The target is a bacterial winged helix-turn-helix transcriptional regulator, with this sequence: MDSPLHTYKAEFFKTLGHPLRLAILDALRVGPLSVTELQTVTKADQSMLSQHLGRLRHMNFVTPRREGTTIFYQVQDQQVYQFLDLARLIYGRQLKRSEAILSELEQNQ

The starting binder is an antibody Fv, made of a VH and a VL domain: VH: QITLKESGPTLVKPTQTLTLTCTVSGFSLTSFDVHWIRQPPGKALEWLGVIWTNGGASYNAAFMSRLTITKDNSKNQVVLTMNNMDPVDTATYYCARANDYGLGLDYWGQGTLVTVSS VL: DIQMTQSPSSLSASVGDRVTITCKASQDISSMVAWYQQKPGKAPKLLIYDADKLETGVPDRFSGSGYGTDFTFTISSLQPEDIATYFCQQLSNAPFTFGQGTKLEIK

Predicted complex (target, then binder):
């Protein structure tokens, strides 16, 4: 029987584990953006963007807010960026190691 | 404490103009949108329009030709004006405030029944 | 205009029952649905906004779910004071239309 906390943690990481959802979060670093602005930045079609905004919203990474006739999305908790930045440091070391290996392989040709 | 209250005539004759005033307290009209909704007796809620924080308005197209919503931020008043009233416009009229997100109407007035008849 | 088709139009249930009401939007409204309770002679009361967010002071037996076009409102264990008419409303695009309502009665 799985722990409820382990199930929640798995869904949390699964929600972050998609290129478009990470691109949406990166776009929102500058502040709230409308759906149209998110389409422009991410180059996703409306149906795909709506679906992934829904997944981010369900796990409370983003929340919609109305300003007049326009809906904006904003990050619920800015601490998500500290988490993503730390993850970048971890896999950045892996990418540097892979670059070194690739350079070695190319030189040995 | 947040309140909204509708006031105005309860009886109007066909073709007359209805003017209803929504008086708000406990929040600023510069910070929250206010909507108008009506409900014919025993029927569903019908959205009429909204006055945005910036003073612009949006209307249900079915009423757009005869409906005007304005506000006075300093008097805490939102005013609905509906021309050319008809007996089918008999309904309870409500004003309601949008929540912080603009995604729900969190406070409603008690409503005022407006009867349109000769 | 976005139409909100609510079902059923009326419902009878017993105290303690799980009650489910649905709304279908005629086009994608993402999460932008609100649910209201209206008792006779009273103004509607907001229960749920943005599909699944519980309004402050609303008992947690009330819940909502859905995304896109299909939305569900649930009372997990019906109480006598829950006798009312329930409405959904979309807040995606003006006009911000309501469903037709569901009249809930106790058996």
């Amino acid at each position: 029987m799985d722990s409820p906390l382990h199930t929640y943690k798995a869904e949390f990481f699964k929600t972050l584990g998609h290129p478009l959802r990470l691109a949406i979060l990166d776009a929102l670093r500058v502040g709230p953006l409308s759906v149209t602005e998110l389409q422009t930045v991410t180059k996703a079609d409306q149906s795909m963007l709506s679906q992934h905004l829904g997944r981010l919203r369900h796990m409370n990474f983003v929340t919609p807010r109305r300003e007049g006739t326009t809906i904006f999305y904003q990050v619920q908790d800015q601490q998500v960026y500290q988490f993503l930045d730390l993850a970048r440091l971890i896999y950045g070391r892996q990418l540097k190691r892979s670059e070194a290996i690739l350079s070695e392989l190319e030189q040995n040709q | 404490q947040i309140t909204l209250k509708e006031s105005g005539p309860t009886l109007v004759k066909p073709t007359q103009t209805l003017t209803l005033t929504c008086t708000v307290s406990g929040f600023s009209l510069t910070s929250f949108d206010v909507h108008w909704i009506r409900q014919p007796p025993g029927k569903a809620l019908e959205w009429l329009g909204v006055i945005w924080t910036n003073g612009g308005a949006s209307y249900n197209a079915a009423f757009m030709s005869r409906l005007t919503i304005t506000k006075d931020n300093s008097k805490n008043q939102v005013v609905l004006t509906m021309n050319n009233m008809d007996p089918v416009d008999t309904a309870t009229y409500y004003c309601a405030r949008a929540n912080d997100y603009g995604l729900g109407l969190d406070y409603w007035g008690q409503g005022t029944l407006v009867t349109v008849s000769s | 205009d976005i139409q909100m088709t609510q079902s059923p139009s009326s419902l009878s249930a017993s105290v303690g029952d799980r009650v489910t009401i649905t709304c279908k939007a005629s086009q994608d409204i993402s999460s932008m649905v609100a649910w209201y309770q209206q008792k006779p002679g009273k103004a509607p009361k907001l229960l749920i906004y943005d599909a699944d967010k519980l309004e402050t002071g609303v008992p947690d037996r009330f819940s909502g779910s859905g995304y896109g076009t299909d939305f569900t409102f649930t009372i997990s264990s019906l109480q006598p004071e829950d006798i009312a008419t329930y409405f959904c409303q979309q807040l995606s695009n003006a006009p911000f239309t309501f469903g037709q309502g569901t009249k809930l009665e106790i058996k």

The site spans a helical surface of the target, including S50, G54 and R57, and neighboring strands carrying P64, R65, R66, I71 and Y73, with G68 and T69 in the loop between them. Binder residues always carry the prefix VH or VL and are numbered sequentially along each chain, not by an antibody scheme; unprefixed residues belong to the target. None of these binders has been made or assayed, so every structure and outcome is a prediction.

At the start, VH W52 and VL F96 lie against R66, which also forms hydrogen bonds with the backbones of CDR-H3 and CDR-L3. VH L103 rests on P64 and VL M32 on I71. On the helical side, VL D50 and VL D52 form salt bridges with R57, while the framework residue VL Y67 covers S50 and G54. Each mutant is built from the best design so far, the incumbent, and compared with it.

The first mutant combines VH W52→L with VH G102→T, and the predicted loss is large. In the incumbent, the tryptophan spreads across R66, G68 and T69, and the glycine backbone hydrogen-bonds to R66. The mutant cannot be placed reliably on the target, so its contacts are unknown. Leucine offers less surface than an indole ring, and branched threonine restricts a backbone that glycine leaves free; either could be responsible.

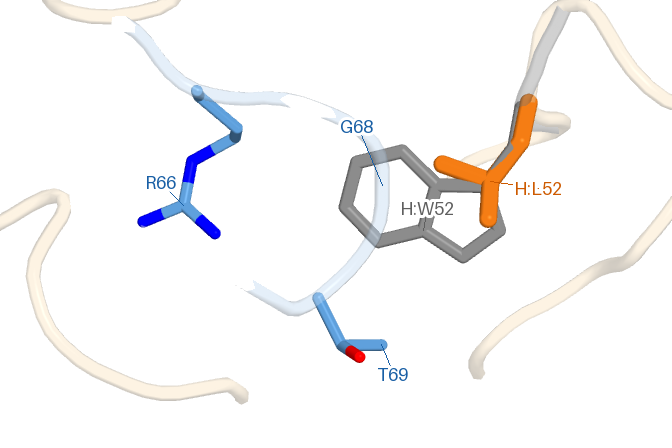
VH W52→L is overlaid on the incumbent's pose, with the old side chain gray, the new one orange, and target R66, G68 and T69 blue. Here and below, any dashes link polar atoms that lie close in one sampled model; the text follows the consensus of the predictions, so the two can differ.

Pairing VH Y101→F with VL S31→L is computed to be unfavorable. Phenylalanine keeps the main-chain hydrogen bond with R66 but gives up the tyrosine's packing against R65. The leucine touches G54 as well as R57, and new hydrogen bonds link VL K53 to N60 and VL Y67 to the Q51 backbone. Added contacts evidently need not make a better design, though the cost cannot be assigned to one swap.

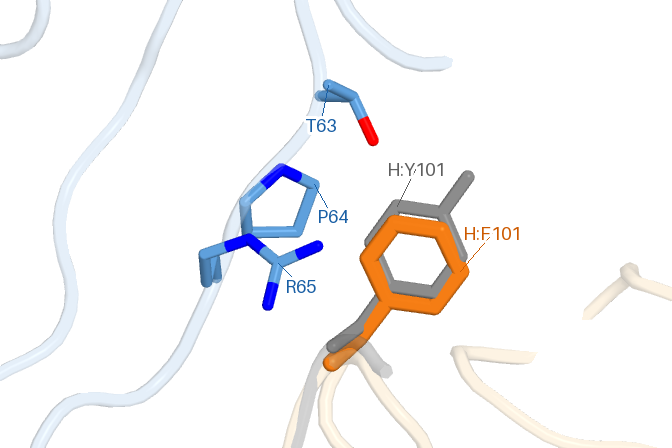
VH Y101→F is shown beside target T63, P64 and R65.

With VL A51→T and VL S92→N, the modelled interface improves. Neither alanine nor threonine at VL 51 holds a steady contact with the target, and the asparagine makes the same backbone hydrogen bond to R66 as the serine. The bond from VH G102 to R66 actually drops out, so the contacts do not explain the gain. Both swaps pass into the new incumbent.

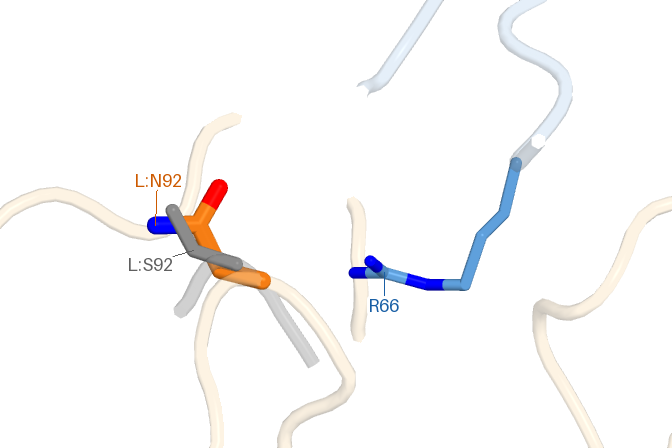
VL S92→N appears with target R66.

The swaps VH G102→E and VH L103→I are expected to hurt badly. In the incumbent, the glycine just grazes R66 and the leucine sits on P64; the mutant has no dependable pose. Glutamate might seem a natural partner for an arginine, but charge helps only if the side chain fits. The loop may lack room for it, or may adapt poorly to isoleucine's branch next to the backbone.

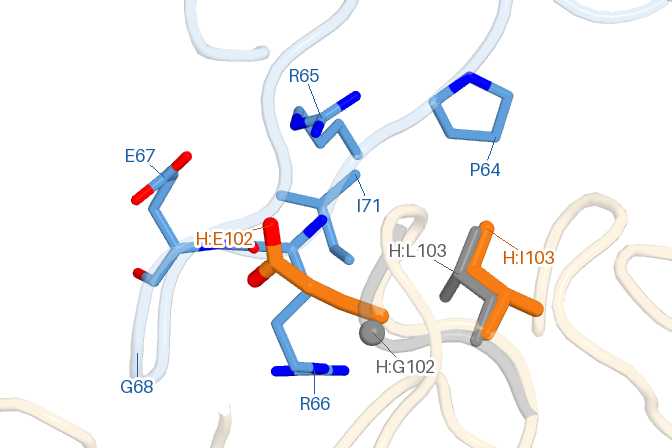
VH G102→E and VH L103→I are laid onto the incumbent's pose near target P64, R65, R66 and E67.

VH Y101→N together with VH G102→K gives a large predicted loss. The incumbent's tyrosine lies along R65 and pairs its backbone with R66, but no trustworthy arrangement emerges for the mutant. Lysine puts a long, positive side chain close to both arginines, which is a plausible source of trouble. The pair does not reveal what asparagine would do without it.

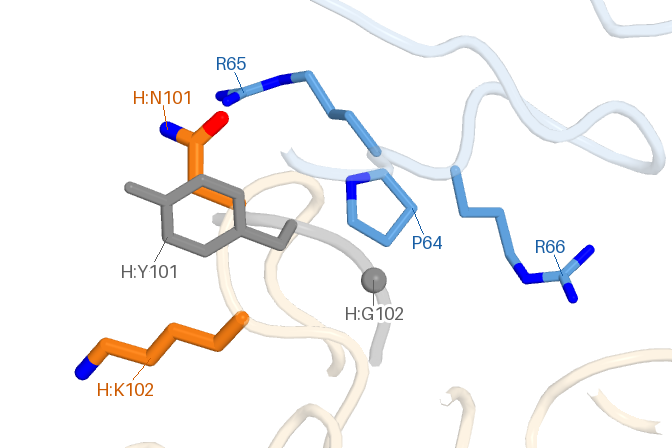
VH Y101→N and VH G102→K are superposed on the incumbent's pose beside target P64, R65 and R66.

The next mutant carries VH S58→L and VL M32→F and is computed to be favorable. VH 58 only brushes T69, whether serine or leucine. The phenylalanine takes over methionine's contacts with P64 and I71, and its rigid ring may fit this nonpolar patch better, although the swap is not tested alone. VH G102 regains its bond to R66 and VL S31 settles against R57, while VL K53 loses a hydrogen bond to T63. This mutant becomes the incumbent.

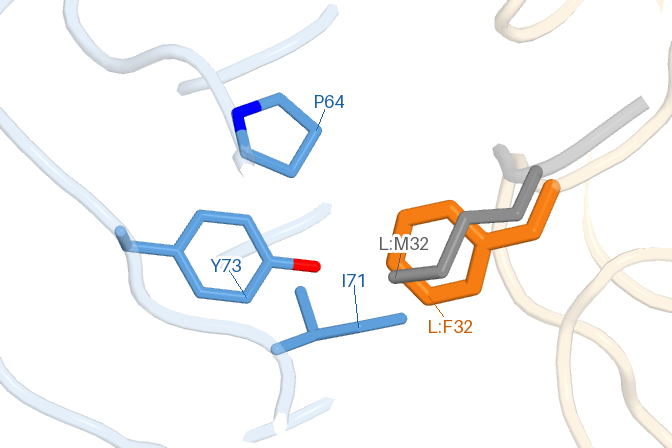
VL M32→F is drawn with target P64, I71 and Y73.

When VH L58→Y is joined by VL S31→K, the modelled interface deteriorates sharply. The tyrosine makes fuller contact with T69, and the lysine lies against R57 as the serine does. However, R57 loses its salt bridge with VL D52 and its hydrogen bond with the VL D50 backbone, gaining contacts with VL S30 and VL F32 instead. VH Y101 also shifts from R65 to T63. A reasonable inference is that the added positive charge disturbs the acidic cradle around R57.

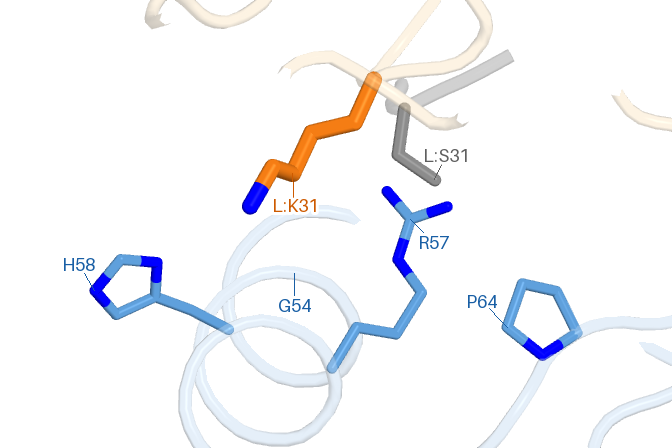
VL S31→K is shown among target G54, R57, H58 and P64.

A large predicted loss follows from VH Y101→D and VH L103→S. The original side chains cover R65 and P64 respectively, and with both replaced by small polar groups the binder finds no convincing placement. Serine can supply little of leucine's nonpolar contact with the proline ring, which may matter, but the aspartate could contribute too.

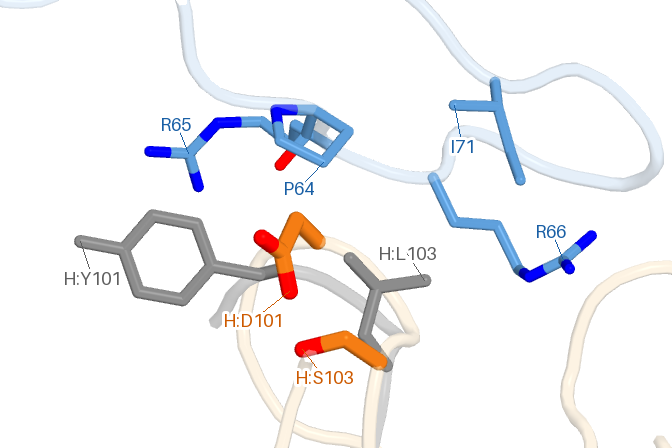
VH Y101→D and VH L103→S are overlaid on the incumbent's pose with target P64, R65, R66 and I71.

The combination of VL K53→T and VL L91→I is expected to hurt. Threonine replaces a positive charge near R57 with a hydrogen bond to it, and isoleucine preserves the backbone bond from VL 91 to R66. On paper this looks attractive, and the only contact lost elsewhere is that of VL S31 with R57. The contacts offer no clear explanation.

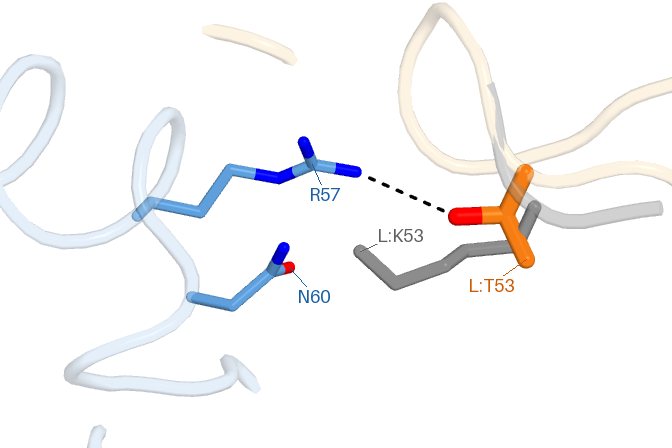
VL K53→T appears beside target R57 and N60.

VL T51→S with VL K53→P leaves predicted binding about the same. The threonine's marginal touch on R57 disappears, proline only skims that arginine, and VL S31 again loses its packing there. Removing the lysine should relieve charge repulsion, yet neither mutant that does so comes out ahead, suggesting that this repulsion is not a major limitation.

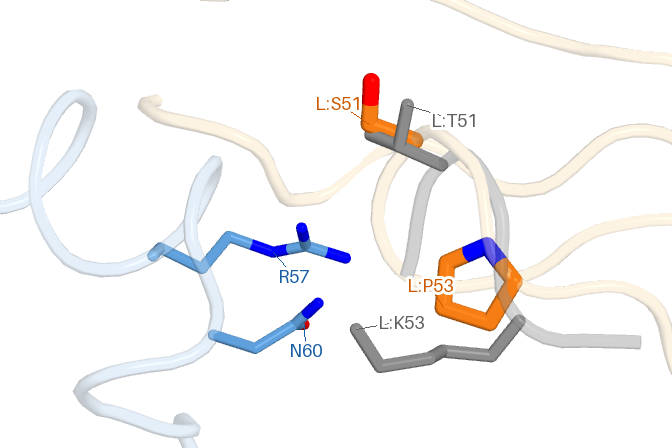
VL K53→P and VL T51→S are drawn with target R57 and N60.

Introducing VH G102→Q and VL F96→D is computed to be strongly unfavorable. Both original residues engage R66, the glycine through its backbone and the phenylalanine through packing. The mutant's position is too uncertain for contacts to be read. Glutamine may crowd CDR-H3, and aspartate, despite its complementary charge, lacks the broad face on which an arginine can lie.

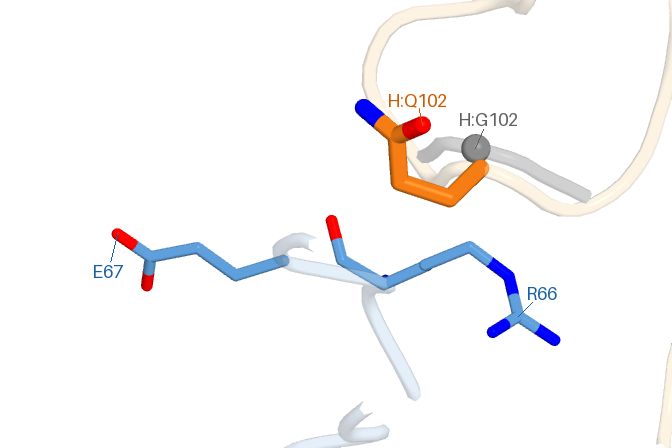
VH G102→Q is laid onto the incumbent's pose next to target R66 and E67.

The mutant with VH L58→H and VL S31→Q is computed to be roughly neutral. Histidine, like leucine, hardly reaches T69. Glutamine trades the serine's packing on R57 for glancing contacts with R57, P64 and Y73, and VL K53 picks up a hydrogen bond to N60. Both positions seem to accept these polar residues, and the incumbent stays.

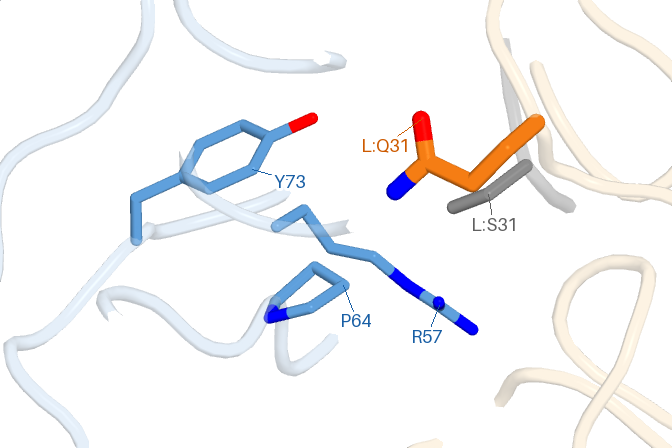
VL S31→Q is shown near target R57, P64 and Y73.

Two swaps to glutamate, VH Y101→E and VL S31→E, produce a predicted loss. VL E31 stays against R57 and adds a salt bridge to it. VH E101 keeps the main-chain bond with R66, but neither packs against R65 nor pairs with its charge, and VL N92 loses its backbone bond to R66. The disturbance around R66 may outweigh the new ion pair.

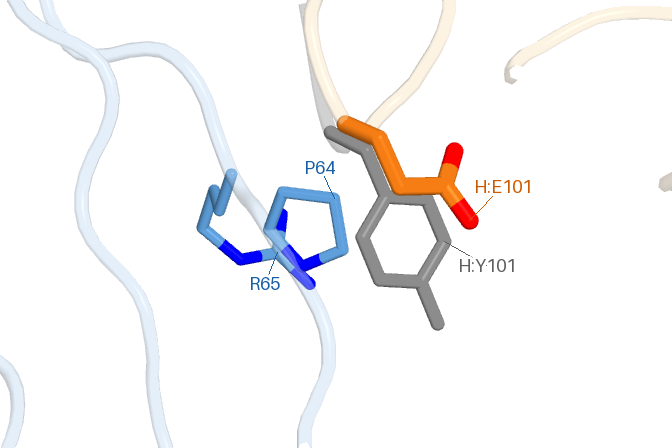
VH Y101→E appears with target P64 and R65.

With VL D50→N and VL F96→L, the modelled interface deteriorates. Asparagine retains the backbone bond to R57 and the contact with P64, but a neutral amide cannot keep the salt bridge. Leucine scarcely reaches R66, where phenylalanine packs, and the VL N92 bond to R66 is lost, although VL K53 gains one to N60. The hold on each arginine appears looser, and either change could account for the result.

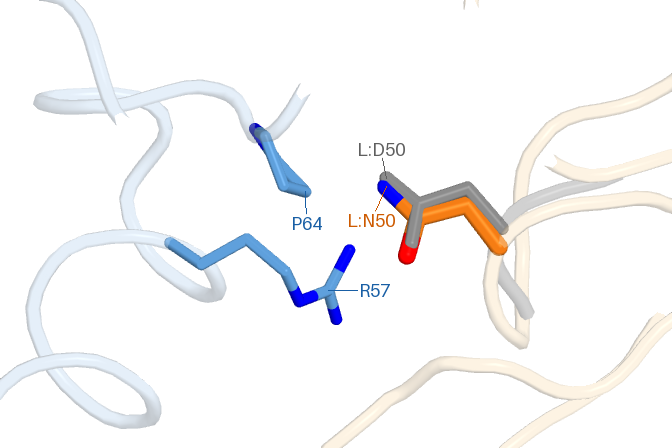
VL D50→N is drawn beside target R57 and P64.

Combining VH L58→S with VH Y101→N brings a predicted gain. VH 58 returns to its starting serine, still at the fringe of T69. Asparagine gives up the packing against R65 but keeps the main-chain bond with R66, so an aromatic ring is not required here. Elsewhere, VL D28 gains a hydrogen bond to S50 and VL K53 one to N60. A small shift in how the binder sits may be involved, but neither swap can be credited alone. Both are carried forward.

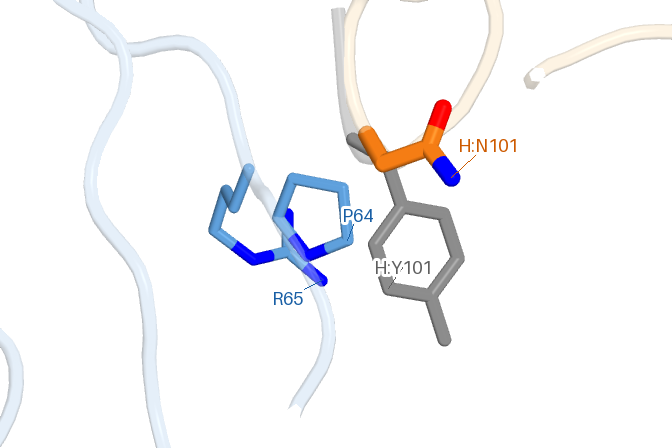
VH Y101→N is shown next to target P64 and R65.

VH L103→Q and VL F96→E together are expected to hurt severely. The incumbent's leucine and phenylalanine pack against P64 and R66, whereas the mutant yields no reliable complex. As with the earlier polar replacements at these positions, loss of nonpolar surface is a likely cause.

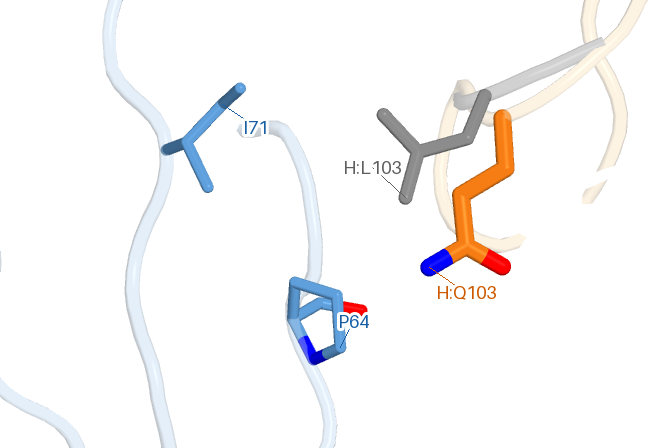
VH L103→Q is superposed on the incumbent's pose near target P64 and I71.

The best design overall differs from the start by VH Y101→N, VL M32→F, VL A51→T and VL S92→N. It shows a large predicted gain over the start, and its interface is modelled with confidence. Its sequence is: VH: QITLKESGPTLVKPTQTLTLTCTVSGFSLTSFDVHWIRQPPGKALEWLGVIWTNGGASYNAAFMSRLTITKDNSKNQVVLTMNNMDPVDTATYYCARANDNGLGLDYWGQGTLVTVSS VL: DIQMTQSPSSLSASVGDRVTITCKASQDISSFVAWYQQKPGKAPKLLIYDTDKLETGVPDRFSGSGYGTDFTFTISSLQPEDIATYFCQQLNNAPFTFGQGTKLEIK

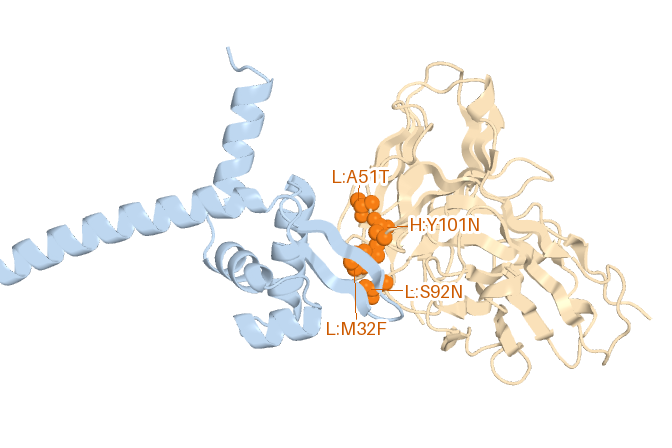
The whole final complex is shown with the target pale blue, the binder pale orange, and side chains that differ from the start as orange spheres.

The predictions favor a binder that treats the target's arginines differently. R57 suits acidic partners at VL 50 and VL 52, with a neutral polar neighbor such as serine or glutamine at VL 31. Mutants with leucine or glutamate there fare worse, and the one with lysine far worse. R66 suits aromatic packing from VH W52 and VL F96, along with backbone hydrogen bonds from VH 101, VH 102, VL 91 and VL 92. At VH 101, asparagine is enough to support that backbone pairing.

The patch formed by P64, I71 and Y73 favors nonpolar side chains, supplied by VH L103 and VL F32. Framework VL Y67 covers S50 and G54, though no mutant probes it, and peripheral VH 58 accepts several residues.

The changes to avoid are adding a side chain at VH G102, replacing VH L103, and removing the rings beside R66. Every mutant containing one of these is computed to be unfavorable, although each also carries a second swap. Adding acidic residues simply because the site is basic brings no predicted gain in any mutant here: the favored designs keep the existing salt bridges to R57 and preserve the backbone bonds and packing around R66.